Fitting a nanobody to the helical surface of a DUF2019 protein

A surface that mixes oily and charged side chains poses a double problem. A binder gains by covering the nonpolar groups, but each charge it takes out of water needs a new partner. The largely helical site considered here, on a DUF2019 domain-containing protein from Eubacteriales, offered such a mixture.

Target sequence: MDGIQQIIQDFIEASIKQEEATLAGKHKVMNKRYSEIKDLTAKLRELGDNSLEVLIPLLSHENSYVRYNASFAIIPINPEKAKEVIKEISQQKSSIGFTAMMVLRELENGNLKLMHKFDIFG

Starting nanobody sequence: EVQLVESGGGLVQAGGSLRLSCAASGSIDSINMMGWYRQAPGKQRVVVASIDYRGRAFYSNSVKGRFTISRDNAKNTVYLQMNSLKPEDTAVYYCWLLKDFIENYWGQGTQVTVSS

Structure prediction before any mutation:
């Protein structure tokens, strides 16, 4: 199996499991699934910045957690498309919707570089 | 890894007050927001209040005017002052933290029960 194709499948699976854990109230599992998605995004980034483009088809996935995670990951390469998807998700009355709403506000205020930084905000 | 520890929940009569605390530890640089969600039995977890790194607060309509969120950045702790409590506020309250605008961390939750 192509290493990139495996990363995409793992990304989708982790995102769906993140939703399942959220619905089941399994908070330790929720935190772990998010860490896994961060690691998969980092693996793609190690292949070069253009490798994040493989996530763009996931912006149309039926699952909101897949769409959110993919849109957040591609901010460095397509912030306008990421913002469109995050805005759509932000309309949901759910934890992922609220998270998306807060991220959208920062993106609309021009804080795009915050996604590339590890600096402390406080 | 970030760890969140909630405290301050309990049983209180309607009209009473409680103050929840949540301390963050571990890799706690780059914290964008902290806040509180709650989940009543049989319902979805919903936002209650949040505060960002600039000190801007958000409140859901159901708690606005009764609850106050505050953040002690030196202690990496958020507080939720809950006044004029109603039976409808009964839920498990979860501390929430957003780091690097992508990482969400959740506490184990603390029960708040408001008796009539």
């Amino acid at each position: 199996m192509d290493g990139i194709q495996q990363i995409i499948q793992d990304f989708i699976e982790a995102s769906i499991k993140q939703e399942e854990a959220t619905l089941a109230g399994k908070h330790k599992v929720m935190n772990k699934r998010y860490s896994e998605i961060k690691d998969l995004t980092a693996k793609l980034r190690e292949l070069g910045d253009n490798s994040l483009e493989v996530l763009i088809p996931l912006l149309s996935h039926e699952n909101s957690y897949v769409r959110y995670n993919a849109s957040f990951a591609i901010i460095p390469i397509n912030p306008e498309k990421a913002k469109e998807v995050i805005k759509e998700i932000s309309q949901q009355k759910s934890s992922i919707g609220f998270t998306a709403m807060m991220v959208l506000r920062e993106l609309e205020n021009g804080n795009l570089k915050l996604m590339h930084k590890f600096d402390i905000f406080g | 890894e970030v760890q969140l520890v909630e405290s301050g929940g309990g049983l209180v009569q309607a009209g009473g007050s409680l103050r929840l605390s949540c301390a963050a530890s571990g890799s706690i640089d780059s914290i964008n927001m902290m806040g509180w969600y709650r989940q009543a039995p049989g319902k979805q977890r919903v936002v209650v209040a949040s505060i960002d790194y600039r000190g801007r607060a958000f409140y859901s309509n159901s708690v606005k005017g009764r609850f106050t969120i505050s953040r002690d950045n030196a202690k990496n702790t958020v507080y939720l002052q809950m006044n004029s409590l109603k039976p409808e506020d009964t839920a498990v309250y979860y501390c929430w933290l957003l780091k690097d605008f992508i990482e969400n961390y959740w506490g184990q939750g603390t029960q708040v029960t408001v008796s009539s």

All structures and binding outcomes were computed rather than measured. Residues are numbered sequentially along each chain, without an antibody numbering scheme, and CDR1, CDR2 and CDR3 are the binder's variable loops. Each variant was made from the running best, initially the starting nanobody, which could not be placed reliably on the target.

The D29S and S30T variant was compared with the start, and its predicted binding was about equivalent. These CDR1 mutations removed a negative charge and added a methyl group. Neither design docked convincingly, so there were no contacts to interpret, and the start was retained.

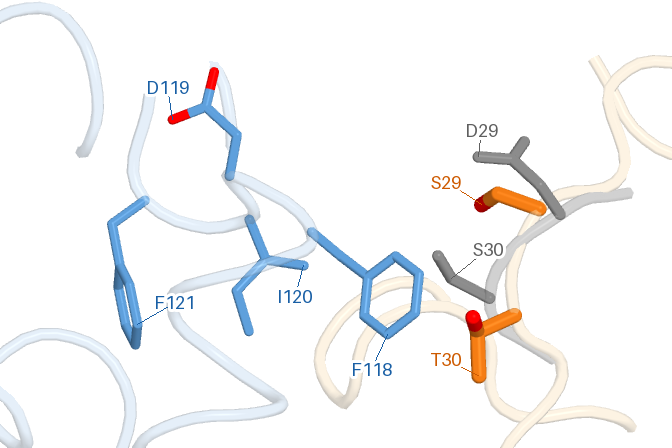
D29S and S30T with target F118, D119, I120 and F121; in close-ups, old side chains are gray, new ones orange and target residues blue. Only one of the repeated predictions is pictured each time, with dashes for its possible hydrogen bonds; the description keeps to bonds found in a majority of the models.

Once S30N was introduced, the modelled interaction remained much the same. Exchanging a hydroxyl for an amide kept this CDR1 position polar and left the binder's placement uncertain. The mutation was dropped.

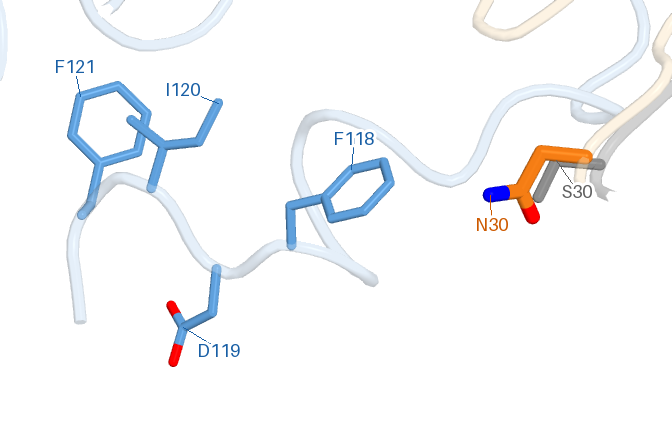
S30N with target F118, D119, I120 and F121.

The next mutation modelled was M33F, and it appeared to enhance binding. The binder now took up a credible position, with F33 of CDR1 resting against target M102. A rigid aromatic ring offers methionine a broad nonpolar face, which may have settled the complex where a flexible side chain had not. M33F was carried forward.

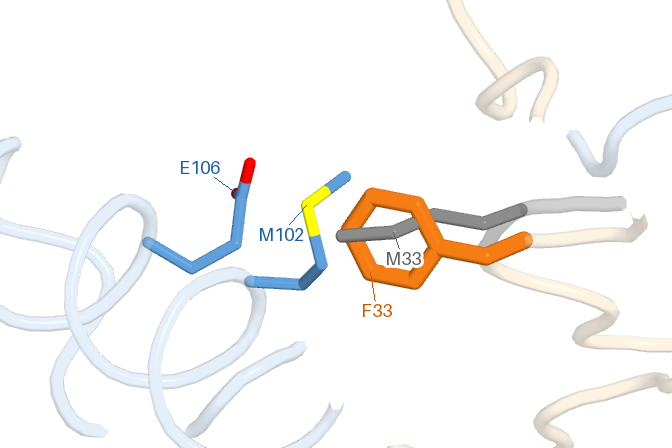
M33F with target M102 and E106.

When the binder underwent N104D, its complex was predicted to form more readily. In CDR3, the asparagine had leaned on target Y34, whereas the aspartate hydrogen-bonded to it through the backbone. Binder L98 also met target T99, binder D100 formed a salt bridge with target K38, and the backbone of binder F101 bonded to target Y68, although F101 left target E106 and L114. Aspartate has nearly the shape of asparagine, so its charge or hydrogen-bonding pattern probably reseated the loop. N104D was kept.

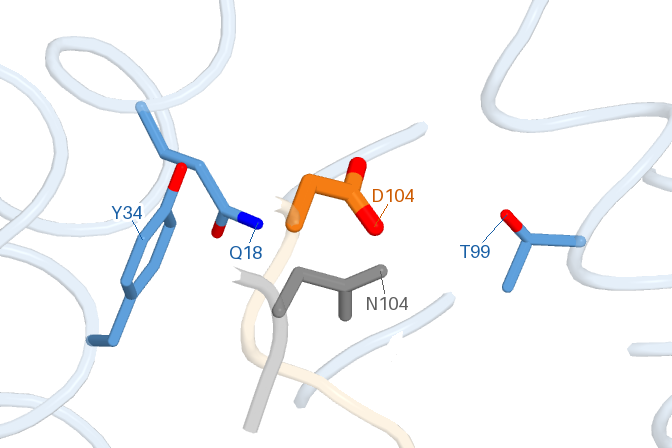
N104D with target Q18, Y34 and T99.

The computed affinity of the R56N and E103Y variant was lower than that of the running best. Binder position 56 had no lasting partner in either form. Binder E103 had lain against target Y34 and paired with the charge of target K38; tyrosine touched both but could not make the salt bridge. The binder also shifted, losing contacts with target I120 and F121. The missing charge pair was a plausible cause, though the mutations were not separated, and both were discarded.

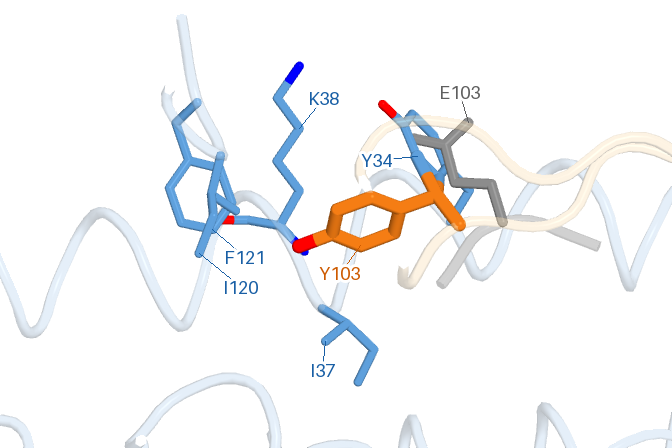
E103Y with target Y34, I37, K38, I120 and F121.

Set against the running best, the D104G variant was predicted to bind worse. The backbone hydrogen bond to target Y34 gave way to glancing contact with target M30, N31 and Y34, and binder I102 came off target K38. Glycine has the backbone groups needed for that bond, so the aspartate side chain may have helped by holding the loop in shape. D104 stayed.

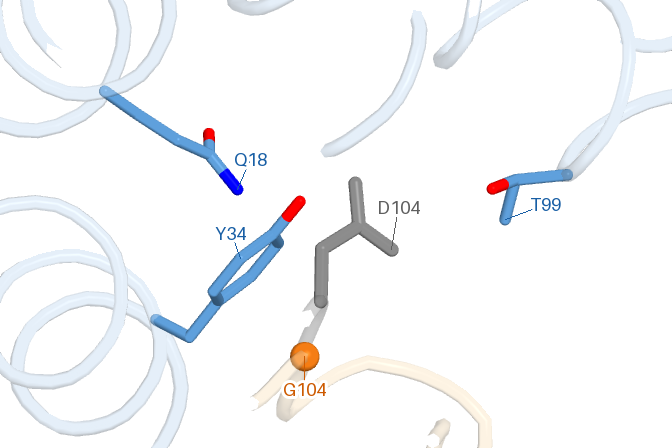
D104G with target Q18, Y34 and T99.

With F58Y introduced, the predicted interaction persisted essentially unaltered. Either ring at this CDR2 position lay on target F98 and M101, and the added hydroxyl found no hydrogen-bond partner on the target. The running best kept F58.

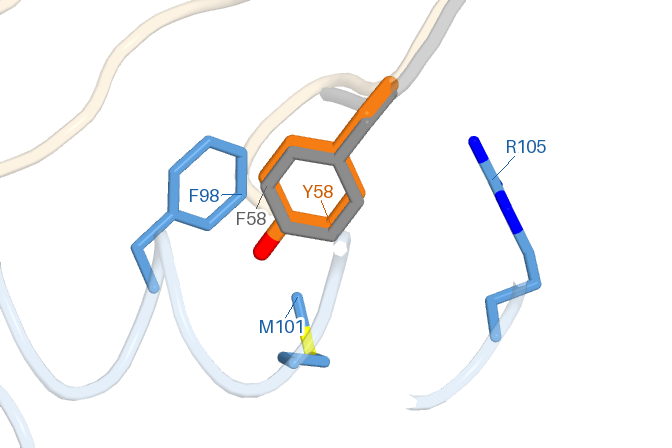
F58Y with target F98, M101 and R105.

Modelled together, I31V and E103D appeared to leave binding about as it was. Binder V31 still touched target I120 and added a hydrogen bond between their backbones. The shorter acid at binder position 103 stayed on target Y34 but traded the salt bridge with target K38 for a bond to the backbone of target S35, while binder D104 lost its bond to Y34. Gains and losses may have cancelled, and neither mutation was kept.

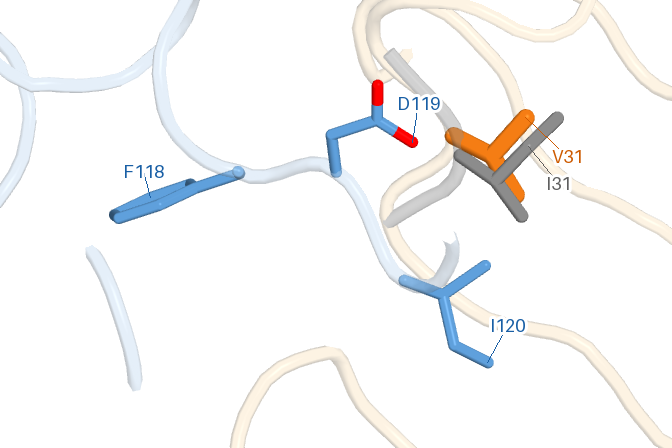
I31V with target F118, D119 and I120.

After the binder received F101I and D104Q, its complex was expected to form far less readily. Binder F101 had nestled among target F72, V103, L112 and M115 with its backbone bonded to target Y68, and binder D104 had bonded to target Y34. The variant could no longer be placed reliably. Isoleucine may have filled the nonpolar hollow poorly, or the longer, neutral glutamine may have disturbed the loop. The pair was rejected.

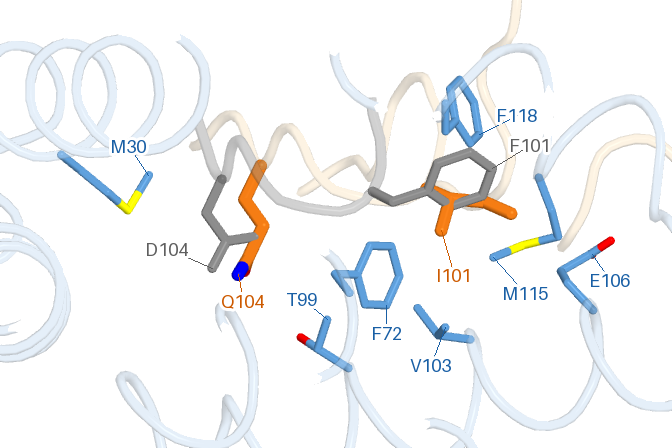
F101I and D104Q with target M30, F72, T99, V103, E106, M115 and F118.

The I28L variant's predicted affinity was about the same as that of the running best. Both isomers merely grazed target D119 and F121, so moving a branch in this CDR1 side chain presumably had little to act on. I28 remained.

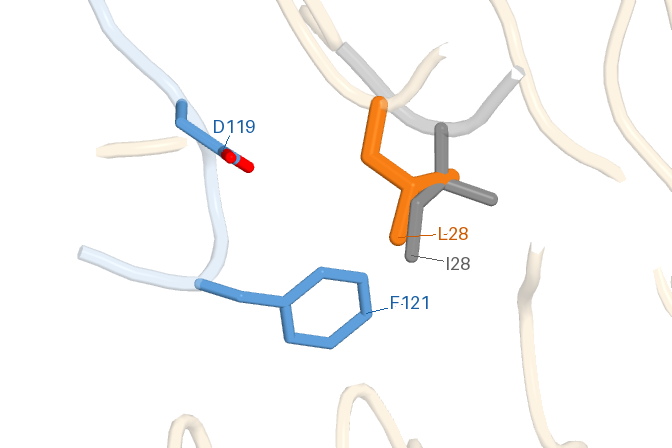
I28L with target D119 and F121.

The N32E variant was assessed next, and its modelled binding was worse. Binder N32 had only brushed target M115 and F118, whereas glutamate made a salt bridge with target K113. The binder shifted, gaining another bridge from its D100 to target K117 but pulling its A24, I31 and M34 away from the target's I120 and F121. The new charge pairs apparently did not repay the cost of the rearrangement, and the mutation was set aside.

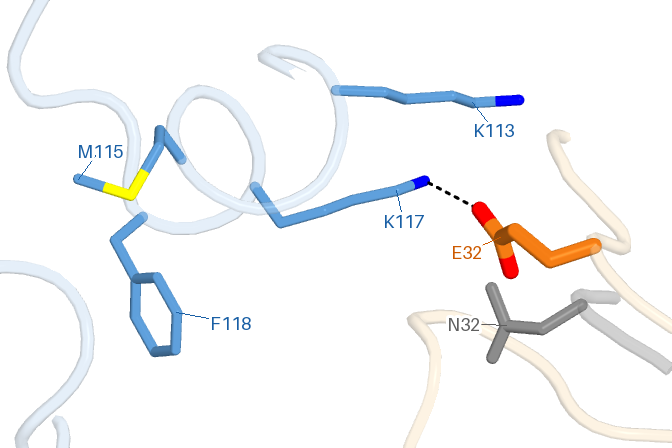
N32E with target K113, M115, K117 and F118.

Once N32D and D52S were introduced, the predicted interaction strengthened. Binder D32 formed a salt bridge with target K113, replacing the faint contacts of asparagine. In CDR2, D52 had sat close to the like charge of target E106, which the neutral serine only skimmed. The binder again moved off target I120 and F121, while its F33 reached target E106 and its R56 reached target N109. Relief of repulsion and a short acid facing lysine could both have helped, but neither mutation was tested alone. Both were carried forward.

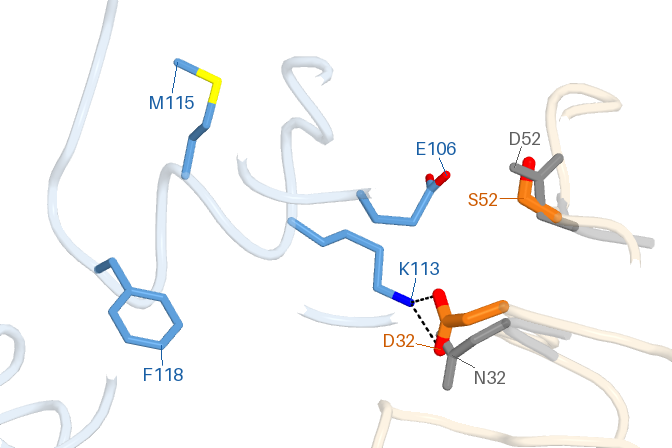
N32D and D52S with target E106, K113, M115 and F118.

E103Y and D104H were then modelled, and they appeared to impair binding severely. Binder position 103 gave up target Y34 and the salt bridge with target K38, moving to target N31 and S35. Binder D104 by now had only slight contact with the target, and histidine there lay on target M30 and made a backbone bond to N31. Replacing neighbouring acids with rings may have cost more in charge and fit than those contacts returned. Neither was kept.

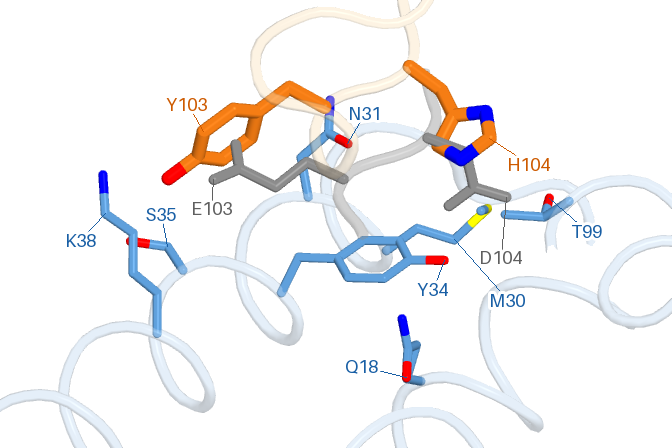
E103Y and D104H with target Q18, M30, N31, Y34, S35, K38 and T99.

When the binder underwent D104L, its complex was predicted to form far less readily. Although the aspartate had scarcely reached target Q18, T22 and M30, leucine left the binder without a dependable docking position. Direct contacts did not explain so large a loss. As with glycine, an effect on CDR3 shape or charge seemed likely, and D104 was retained.

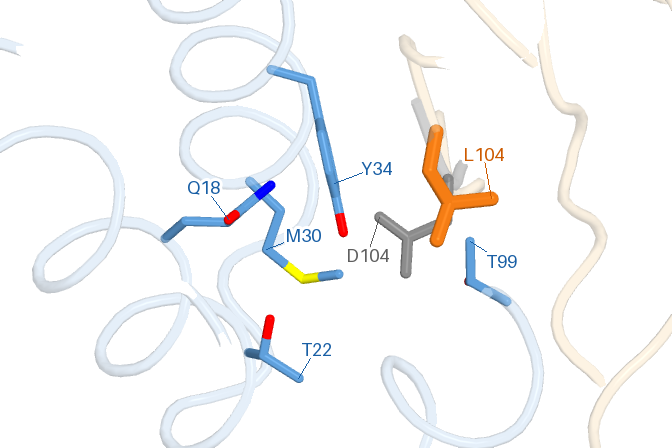
D104L with target Q18, T22, M30, Y34 and T99.

Compared with the running best, the D32E and W96Y variant had lower computed affinity. Lengthening the acid at binder position 32 lost the salt bridge with target K113. Binder position 96 exchanged contact with the ring of target F98 for a hydrogen bond to target T99, and binder F33 and R56 both let go of target E106. Either mutation could have been responsible, and both were dropped.

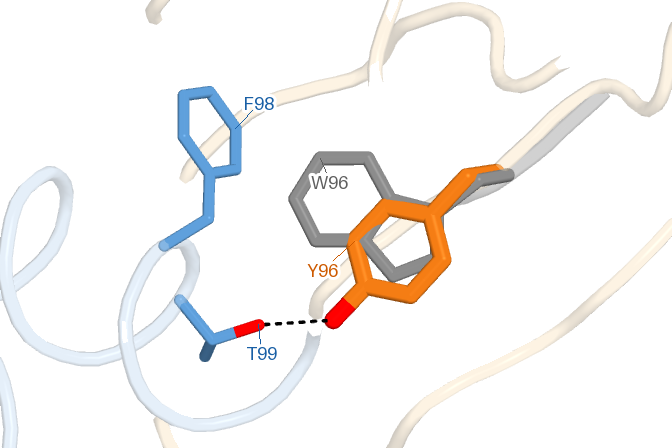
W96Y with target F98 and T99.

The R56N and F58Y variant was weighed against the running best, and its predicted binding was better. Binder R56 had made a salt bridge with target E106 and touched target N109; asparagine hydrogen-bonded to E106 instead. Binder Y58 kept the ring contacts with target F98, M101 and M102, added target R105, and also bonded to E106. The binder shifted, bringing its framework residues Q44 and R45 onto target L23 and G25. F58Y had made no clear difference earlier, so its hydroxyl may have needed the shorter neighbour or the intervening mutations to reach E106. Both mutations were kept, with the credit unresolved.

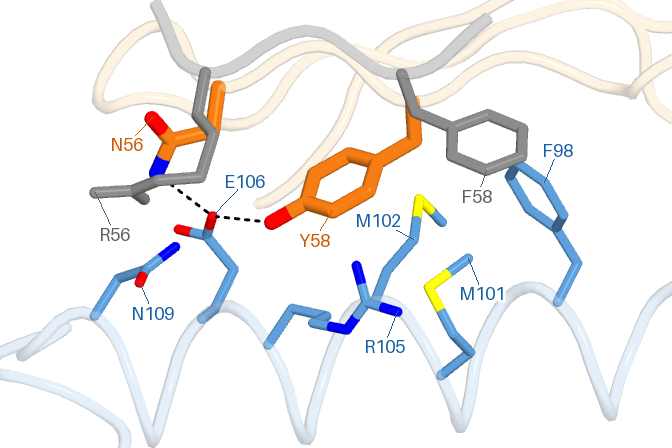
R56N and F58Y with target F98, M101, M102, R105, E106 and N109.

With N56K and E103L in place, the modelled interaction weakened greatly. Lysine at binder position 56 lost the hydrogen bond to target E106 and, despite its complementary charge, found no stable partner. Leucine at binder position 103 touched target M30 and Y34 but could not pair with target K38. Binder S52 also lost a hydrogen bond to E106. Polar contacts thus failed in both CDR2 and CDR3, which probably explained the drop, and the pair was discarded.

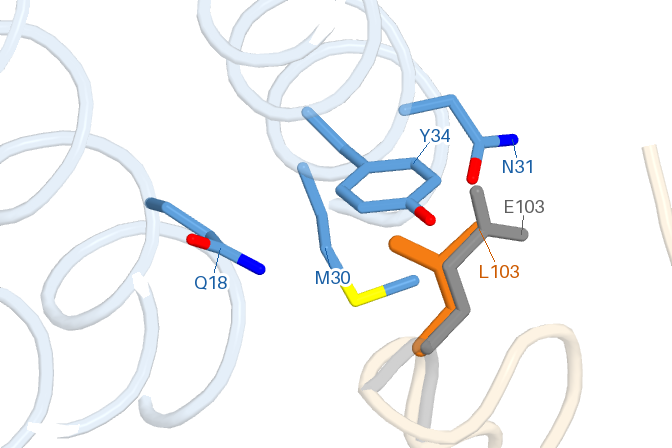
E103L with target Q18, M30, N31 and Y34, the old binder laid onto the new pose.

Modelled on its own, E103Y appeared to impair binding sharply. Tyrosine still lay against target Y34 and K38 and even bonded to the backbone of K38, but the salt bridge was gone. So were the bridges from binder D100 to target K38 and from binder D32 to target K113. This suggested that ring contact was a poor substitute for negative charge here, and E103 stayed.

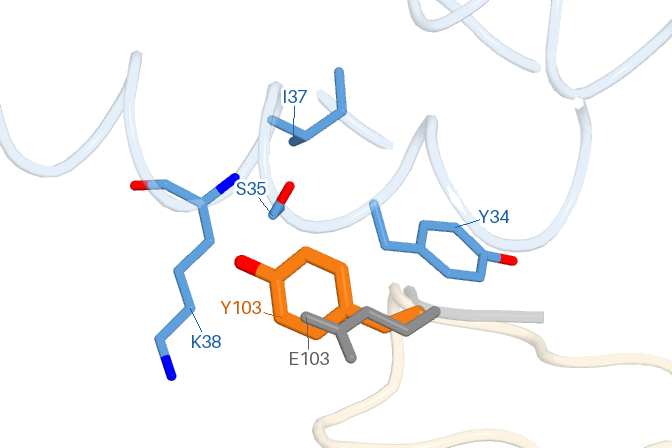
E103Y with target Y34, S35, I37 and K38.

After the binder received S30Q and Y59V, its complex was expected to form less readily. Binder position 30 only grazed target K113 in either form, and valine lost the faint contact of binder Y59 with target F98. These small changes hardly explained the result, though the loss of the framework contacts with target L23 and G25 pointed to an indirect effect. Neither mutation was adopted.

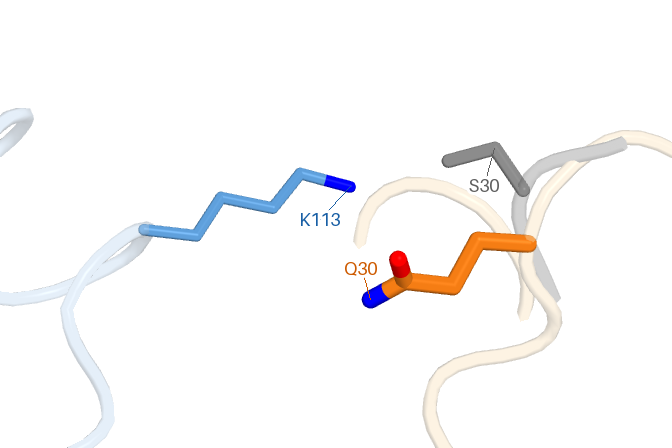
S30Q with target K113.

The best design overall carried N32D, M33F, D52S, R56N, F58Y and N104D. It was predicted to bind far better than the start, with a confidently modelled interface.

Final nanobody sequence: EVQLVESGGGLVQAGGSLRLSCAASGSIDSIDFMGWYRQAPGKQRVVVASISYRGNAYYSNSVKGRFTISRDNAKNTVYLQMNSLKPEDTAVYYCWLLKDFIEDYWGQGTQVTVSS

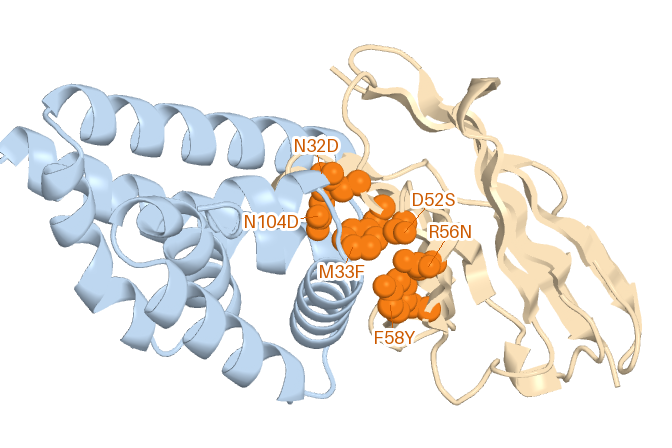
The whole final complex, with the target pale blue, the binder pale orange and the side chains that differ from the start as orange spheres.

Taken together, the predictions favored aromatic side chains over the target's nonpolar helical patch, with binder F33 and W96 on target M102 and binder Y58 across target F98, M101 and M102. Around neighbouring target E106, they favored neutral hydrogen-bond donors, supplied by binder S52, N56 and Y58, and opposite target K113 a short acid, binder D32. These polar choices arrived in pairs, so their individual worth remained uncertain.

In CDR3, the favored design placed hydrophobic F101 and I102 against target F72 and its surroundings, flanked by the acids D100 and E103, which paired with target K38. Binder position 104 did best as aspartate, even with little direct contact. The predictions argued against glycine or leucine there, against tyrosine at binder position 103, and against glutamate at 32. Less directly, they discouraged leucine at 103, removing the ring at 101, or leaving an acid at 52 beside target E106.